The target was a DUF1579 domain-containing protein from Hyphomonadaceae.

Target sequence: MRALLLALAILLTPVAANAQTPPDTAAQHAAMERLTPLVGRWEGIAAVQVPHAITVYQTEDVTTALEGAVMLVRGAGFGTAEHTGDPVFDALAVISYDDQRRMYEFRAYAMGRATTATGEFLGDGQFRWSINPGGPVRIRYTITFTNDTWNEVGEMSSDGGTTWRQTIDLNLHRAP

Starting nanobody: EVQLVESGGGLVQAGGSLRLSCVASGITLNSLAMAWYRQPPGNERDWVATIYLEITFYADSVKGRFTVSRDNAKNTLYLQMNSLEPEDTATYYCWDYDNNIWGQGTLVTVSS

Backbone model:
Amino acid sequence: MRALLLALAILLTPVAANAQTPPDTAAQHAAMERLTPLVGRWEGIAAVQVPHAITVYQTEDVTTALEGAVMLVRGAGFGTAEHTGDPVFDALAVISYDDQRRMYEFRAYAMGRATTATGEFLGDGQFRWSINPGGPVRIRYTITFTNDTWNEVGEMSSDGGTTWRQTIDLNLHRAP
Amino acid sequence: EVQLVESGGGLVQAGGSLRLSCVASGITLNSLAMAWYRQPPGNERDWVATIYLEITFYADSVKGRFTVSRDNAKNTLYLQMNSLEPEDTATYYCWDYDNNIWGQGTLVTVSS
């Protein structure tokens, strides 16, 4: 506890050298507020097409931390509608806003692996996050949401975004 | 120091096969996406293959001949190259998307 308090004190001391842009926490909170309709518990069905077609019964548990500066998304997929047994998919994403780059940043963890992705709004209630993992490969997920519905379509391109193949169609509603 | 190290390159006759390996030093290869690139002599670096989760993607010029895979137990990314052609001659690099780290490269020379 004392070492942590000393570290926080060190982080708060100014280092005089040059003008550096401090974090714009107001911009961070305003950006994260746009995602607040996603907060809560959700359940529904994912139609997964890759590597082969399966149906997954999925839950999403969305909370905030650090007074809304960070959003936590716990996603789990099950083989049964009762969500019994071990999930076939279990993932955590931490979402924040990079006020300097003016984009959302995702840090996601699943299956012993981690990734960083970026996201942006395409319009009200439509949010896309994406990964460009080499060459002409493009991977994107588009969330279309209201206060009561969450649809998410995953797509992949191997030609630089000229043509797209759907990989997942997720439809969620509020859980009790 | 964190780095990726490729191995398995060498001289091979056309029609032959090689398997390249990519191993991390100083970190665990836990990225969701990794890729192979190649740089032919006197040319720019070209994309060869990507693995994202369990999904693989290939450049048209290598489809059906090359296979990218990884072995979690060995913390290793592989590129199996079959039916090699002289145009496959290049220095091959692995790339870790999430850490944005490149390997030093391994030379593959395919003789006619």
């Amino acid at each position: 506890m004392r070492a942590l308090l000393l570290a926080l004190a060190i982080l708060l001391t100014p280092v005089a050298a040059n003008a550096q842009t401090p974090p714009d926490t107001a911009a961070q909170h305003a950006a994260m507020e746009r995602l607040t309709p996603l907060v809560g518990r959700w359940e529904g069905i994912a139609a997964v097409q890759v590597p082969h077609a399966i149906t997954v019964y999925q839950t999403e548990d969305v909370t905030t931390a650090l007074e809304g500066a960070v959003m936590l998304v716990r996603g789990a997929g099950f083989g049964t509608a009762e969500h019994t047994g071990d999930p076939v998919f279990d993932a955590l994403a931490v979402i924040s806003y990079d006020d300097q780059r003016r984009m959302y940043e995702f840090r996601a963890y699943a299956m012993g692996r981690a990734t960083t992705a970026t996201g942006e709004f395409l319009g009200d209630g439509q949010f896309r996050w994406s990964i460009n993992p080499g060459g002409p490969v493009r991977i994107r997920y588009t969330i279309t949401f209201t206060n009561d519905t969450w649809n998410e379509v995953g797509e992949m391109s191997s030609d630089g975004g000229t043509t797209w193949r759907q990989t997942i169609d997720l439809n969620l509603h509020r859980a009790p | 120091e964190v780095q990726l190290v490729e191995s398995g390159g060498g001289l091979v006759q056309a029609g032959g096969s090689l398997r390249l390996s990519c191993v991390a030093s100083g970190i665990t290869l836990n990225s969701l996406a990794m890729a192979w690139y190649r740089q032919p002599p006197g040319n720019e670096r070209d994309w060869v293959a990507t693995i994202y989760l369990e999904i693989t993607f290939y450049a048209d010029s290598v489809k059906g001949r090359f296979t990218v895979s990884r072995d979690n137990a060995k913390n290793t990314l592989y590129l199996q190259m079959n039916s090699l052609e002289p145009e496959d001659t290049a220095t091959y690099y692995c790339w870790d998307y999430d850490n944005n780290i490149w390997g030093q490269g391994t030379l593959v020379t395919v003789s006619s």

Every structure and effect on binding here came from computational prediction, and none was measured.

Round 1 changed the binder's tryptophan 95 to methionine in CDR3, where the ring rested on target Pro133. The mutant was predicted to bind far less avidly than its parent, the starting design. Met95 found no stable contact, and framework residues Tyr37 and Trp47 lost their hold on the target's Gly134–Gly135 stretch, although Trp47 picked up target Ser158. The broad ring probably helped seat that loop.

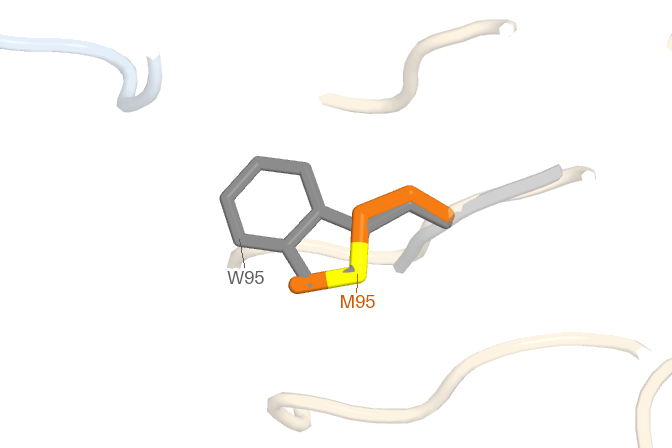
Tryptophan 95 to methionine, with the old binder overlaid on the new pose, the old side chain gray and the new one orange; target residues, blue elsewhere, are too distant to draw. The close-ups each come from a single predicted structure, whose polar contacts are dashed; the text counts only contacts that most of the models share.

Round 2 swapped isoleucine 55 to proline in CDR2, at a spot touching target Val50 and Met156. This rendered the binder less potent in the prediction. Both contacts survived, and binder Phe57 added one to target Ser158, so the contacts didn't explain the drop. Proline may have constrained the loop awkwardly.

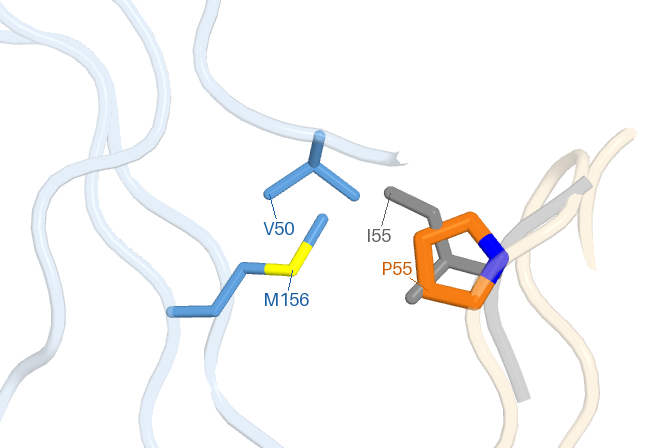
Isoleucine 55 to proline, beside target Val50 and Met156.

Round 3 took tyrosine 97 to phenylalanine. This CDR3 tyrosine hydrogen-bonded to the target's Thr116 backbone and lay against its Ile131, Asn132 and Pro133. The short version: likely much worse binding. No reliable pose emerged, but since only a hydroxyl was removed, its hydrogen bond probably mattered.

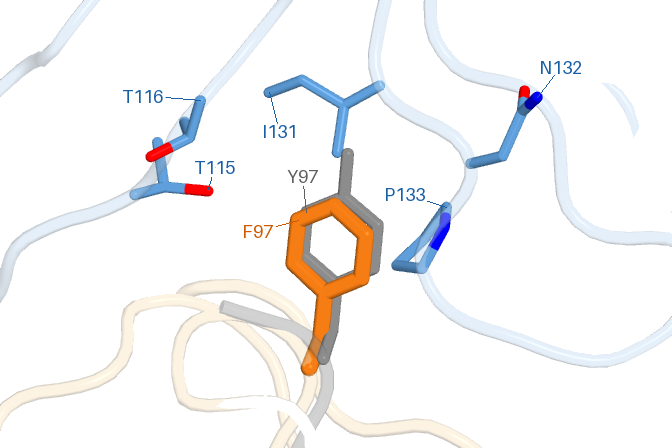
Tyrosine 97 to phenylalanine, with target Thr116, Ile131, Asn132 and Pro133.

Round 4 paired tyrosine 97 to leucine with aspartate 98 to arginine. Both old residues bonded to the target's Thr116 backbone, and Asp98 also bonded to target Thr115. The double mutant was expected to bind far less avidly than the parent. Leu97 merely grazed the target, Arg98 leaned on target Ala114, and those hydrogen bonds vanished. Their loss plausibly hurt, though neither swap could be blamed alone.

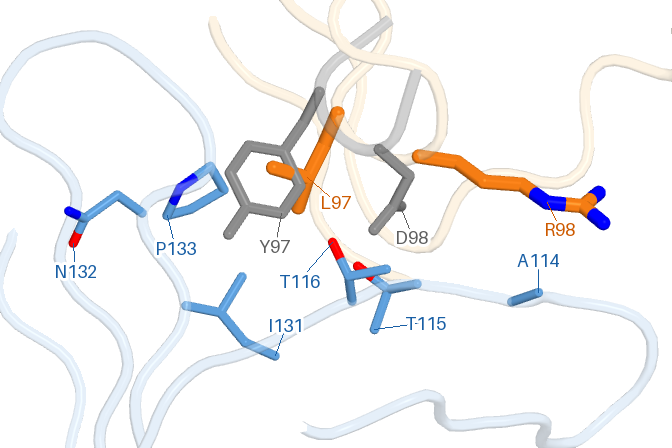
Tyrosine 97 to leucine and aspartate 98 to arginine, with target Ala114 through Thr116 and Ile131 through Pro133.

Round 5 changed alanine 35 to arginine in CDR1, where the methyl group just brushed target Pro133. The swap left the binder far less potent by the model's estimate, with no dependable pose to inspect. A long, charged side chain may simply have had no room there.

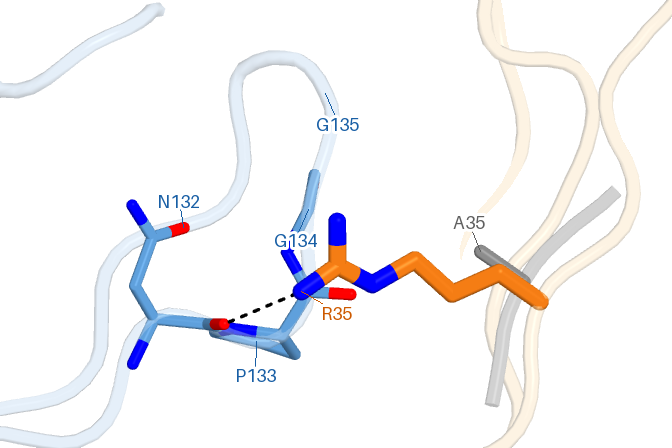
Alanine 35 to arginine, near target Asn132 through Gly135.

Round 6 tried leucine 32 to arginine. This CDR1 leucine sat against target Arg113, Ala114 and Thr115, its backbone bonding to that of Ala114. In short, binding was likely much worse. Arg32 only skimmed Ala114, and binder Leu29, Asn30 and Tyr52 lost hydrogen bonds to the target. A positive charge beside Arg113 was presumably a poor substitute for hydrophobic packing.

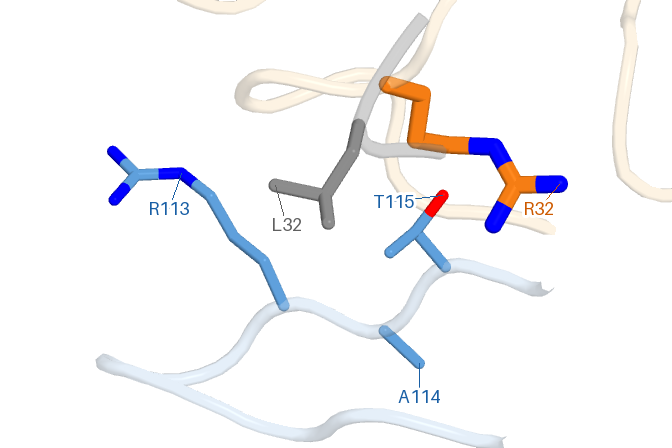
Leucine 32 to arginine, with target Arg113, Ala114 and Thr115.

Round 7 trimmed aspartate 98 to alanine, at the CDR3 position bonded to target Thr115 and Thr116. The mutant was predicted to bind about as well as the parent, which stayed in place. Ala98 still touched Thr115 but made no hydrogen bonds, suggesting that the aspartate's were dispensable.

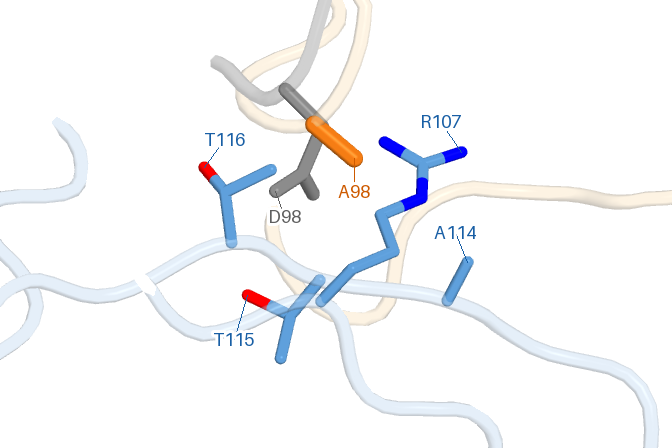
Aspartate 98 to alanine, with target Arg107, Thr115 and Thr116.

Round 8 swapped tyrosine 97 to lysine, replacing the residue that spanned the target's Thr116 backbone and Ile131–Pro133 stretch. This rendered the binder more potent in the prediction, and it became the parent. Lys97 kept those contacts and added a hydrogen bond to target Thr115. Its carbon chain apparently stood in for the ring, while its amine supplied the donor that phenylalanine lacked.

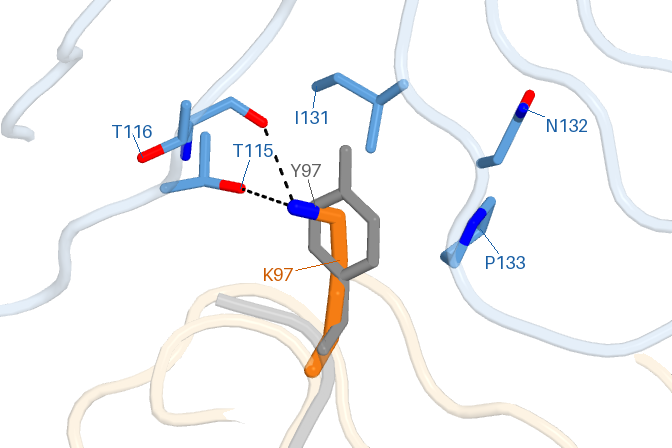
Tyrosine 97 to lysine, with target Thr115, Thr116 and Ile131 through Pro133.

Round 9 combined phenylalanine 57 to tyrosine in CDR2 with tryptophan 95 to phenylalanine in CDR3. Phe57 had touched target Val137 and Met156, while Trp95 covered target Pro133 and Gly134. The short version for the pair: likely far worse binding. Tyr57 kept its partners, but Phe95 had no lasting contact, and binder Thr50, Ile55 and Lys97 each lost an interaction. The echo of round 1 pointed toward the smaller ring at 95, without isolating it.

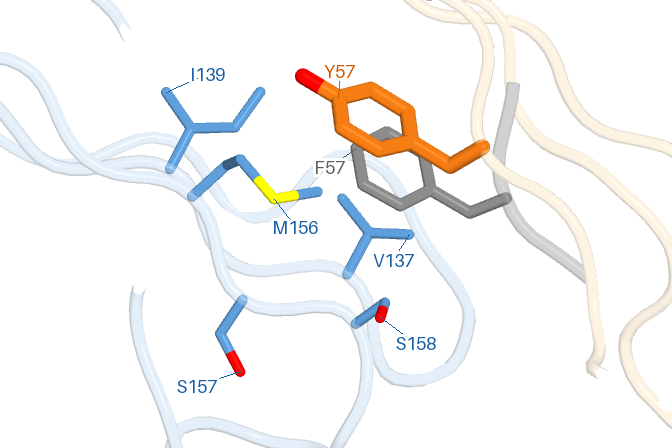
Phenylalanine 57 to tyrosine, with target Val137, Ile139 and Met156.

Round 10 changed tyrosine 52 to isoleucine. The CDR2 tyrosine nestled against target Ile131 and Ile139 and hydrogen-bonded to target Tyr141. The mutant was expected to bind less avidly than the parent. Ile52 retained only Ile139, and binder Leu32 stopped packing against target Ala114. Isoleucine was probably too short to span the patch, and it had no hydroxyl to offer.

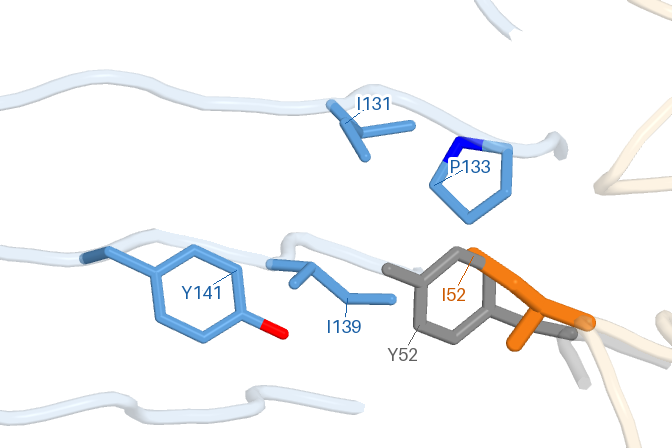
Tyrosine 52 to isoleucine, with target Ile131, Ile139 and Tyr141.

Round 11 took leucine 32 to tryptophan, at the CDR1 position lying along target Arg113 through Thr115. The swap raised the binder's computed potency and was carried forward alongside Lys97. Trp32 kept the old contacts, reached target Ala108, Ala110 and Ile131, and bonded to the Arg113 backbone. Binder Leu53 also met target Met111, while Lys97 let go of target Asn132. The indole seemed to fill a largely nonpolar patch that leucine only partly covered.

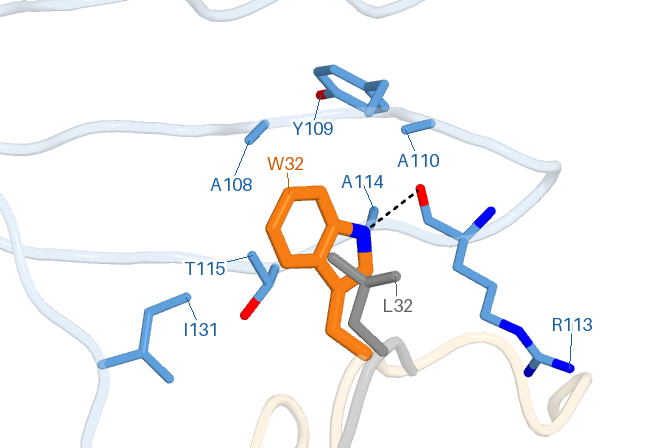
Leucine 32 to tryptophan, with target Ala108, Ala110, Arg113 through Thr115 and Ile131.

Round 12 changed asparagine 100 to aspartate, at a CDR3 position with no persistent target contact. In brief, likely no change in binding, so the parent stayed. Asp100 didn't engage the target either, which probably made the added charge irrelevant.

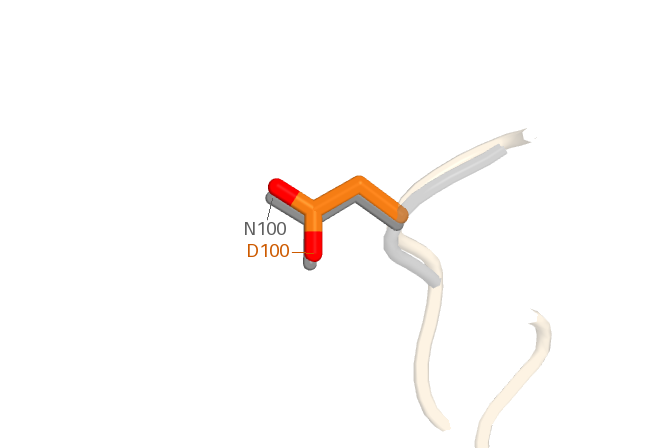
Asparagine 100 to aspartate, with no target residue near enough to draw.

Round 13 paired threonine 50 to serine in CDR2 with asparagine 99 to isoleucine in CDR3. Thr50 touched target Pro133 and bonded to its backbone, whereas Asn99 had no regular partner. The mutant was predicted to bind more avidly than the parent, and both swaps were kept. Ser50 preserved threonine's contacts, and Ile99 stayed unengaged. Elsewhere, binder Trp32 reached target Trp129, Tyr52 met target Pro133, and Asp98 formed a salt bridge with target Arg107, though Lys97 lost its bond to target Thr115. The smaller serine may have let the surfaces settle closer, but neither swap was tested alone.

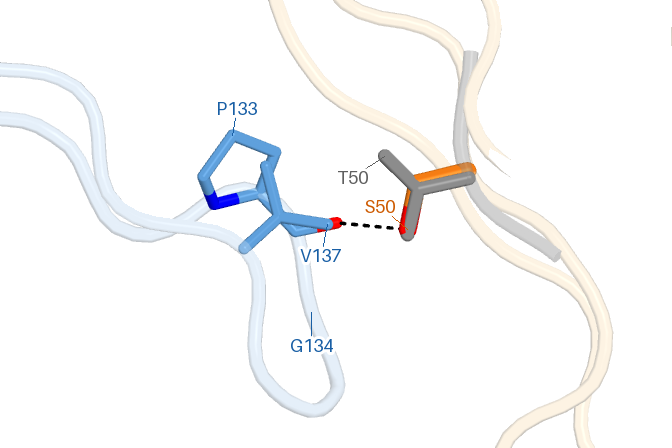
Threonine 50 to serine, with target Pro133, Gly134 and Val137.

Round 14 combined alanine 33 to valine in CDR1 with serine 50 to threonine. Both old residues touched target Pro133, and Ser50 bonded to its backbone. Together the swaps rendered the binder far less potent, as modelled. Val33 still met Pro133, but Thr50 lost the hydrogen bond, and the contacts just gained by Trp32 and Tyr52 disappeared. Crowding around the proline was a plausible cause, with each swap's share unknown.

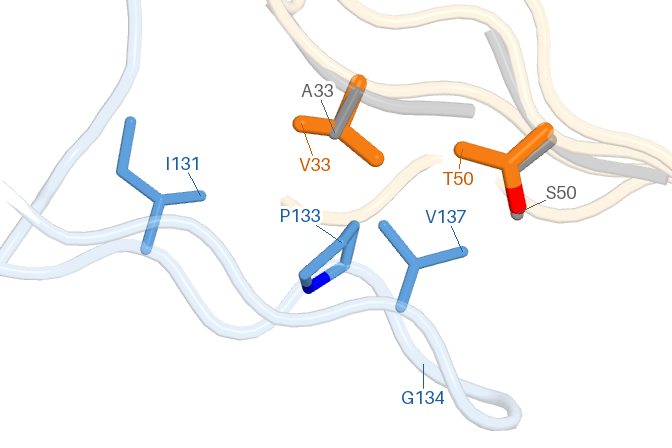
Alanine 33 to valine and serine 50 to threonine, with target Ile131, Pro133, Gly134 and Val137.

Round 15 changed tryptophan 32 to leucine and lysine 97 to phenylalanine. Trp32 had spread across the target from Ala108 to Trp129 and Ile131, while Lys97 touched Ile131 and bonded to the target's Thr116 backbone. The short version: likely much worse binding. Leu32 held only target Arg113 and Thr115, and Phe97 met target Ile131 and Asn132 without a hydrogen bond. Both losses probably contributed, judging by the earlier single swaps.

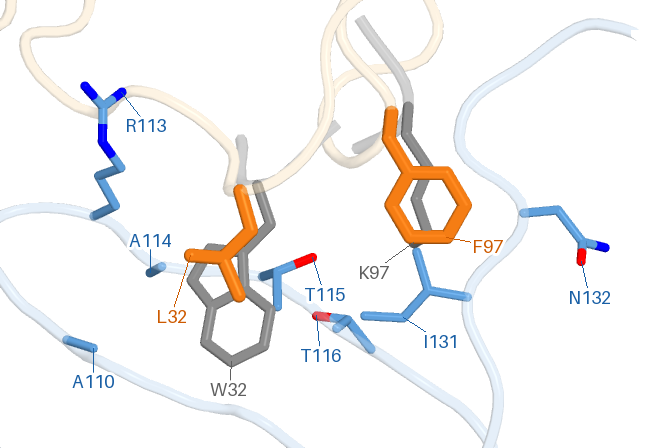
Tryptophan 32 to leucine and lysine 97 to phenylalanine, with target Arg113 through Thr116, Ile131 and Asn132.

Round 16 swapped tyrosine 52 to proline, where the ring touched target Ile131, Pro133 and Ile139 and the residue bonded to target Tyr141. The mutant was expected to bind far less avidly than the parent. Pro52 kept only Pro133 and Ile139, and binder Trp32 and Ser50 lost some packing. As with isoleucine, the missing reach and hydroxyl probably hurt, perhaps compounded by backbone strain.

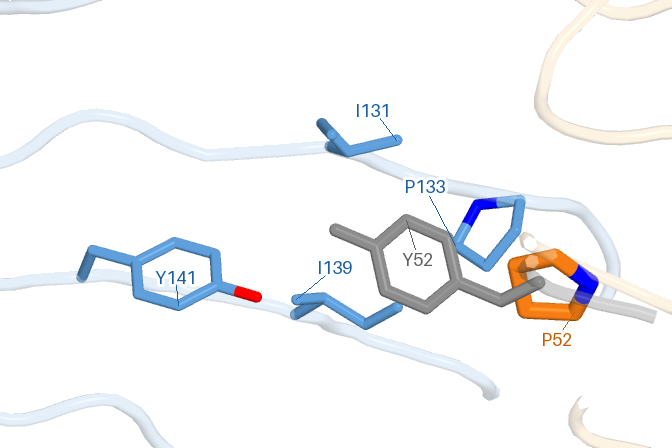
Tyrosine 52 to proline, with target Ile131, Pro133, Ile139 and Tyr141.

The best design came from round 13 and carried Trp32, Ser50, Lys97 and Ile99. It was predicted to bind far better than the start, with a confidently modelled interface.

Final sequence: EVQLVESGGGLVQAGGSLRLSCVASGITLNSWAMAWYRQPPGNERDWVASIYLEITFYADSVKGRFTVSRDNAKNTLYLQMNSLEPEDTATYYCWDKDINIWGQGTLVTVSS

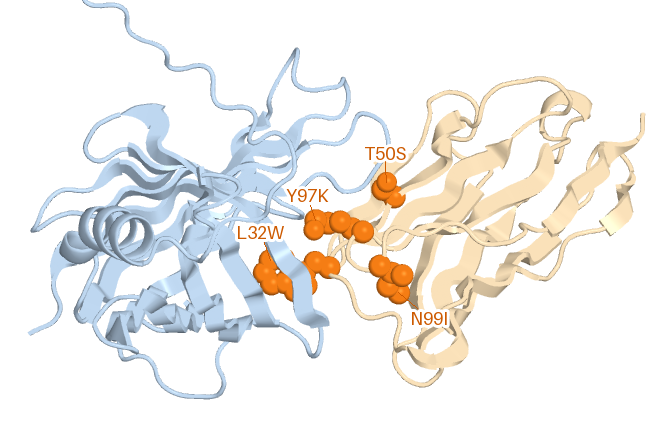
The whole final complex, with the target pale blue, the binder pale orange and the side chains that differ from the start as orange spheres.

For this target, the predictions favored tryptophan at binder position 32, covering the nonpolar patch beside target Arg113, and a long hydrogen-bond donor at 97, preferably lysine, reaching the target's Thr116 backbone. They preferred tyrosine at 52, to span target Ile131 and Ile139 and bond to Tyr141. Around target Pro133, the favored arrangement was tryptophan at 95 with small residues at 33, 35 and 50, while hydrophobic binder residues Trp47, Ile55 and Phe57 covered the neighboring surface. Position 98 tolerated alanine and 100 tolerated aspartate, and the value of Ile99 remained unresolved. The predictions argued against arginine at 32 or 35, proline at 52 or 55, smaller side chains at 52 or 95, and a purely hydrophobic residue at 97.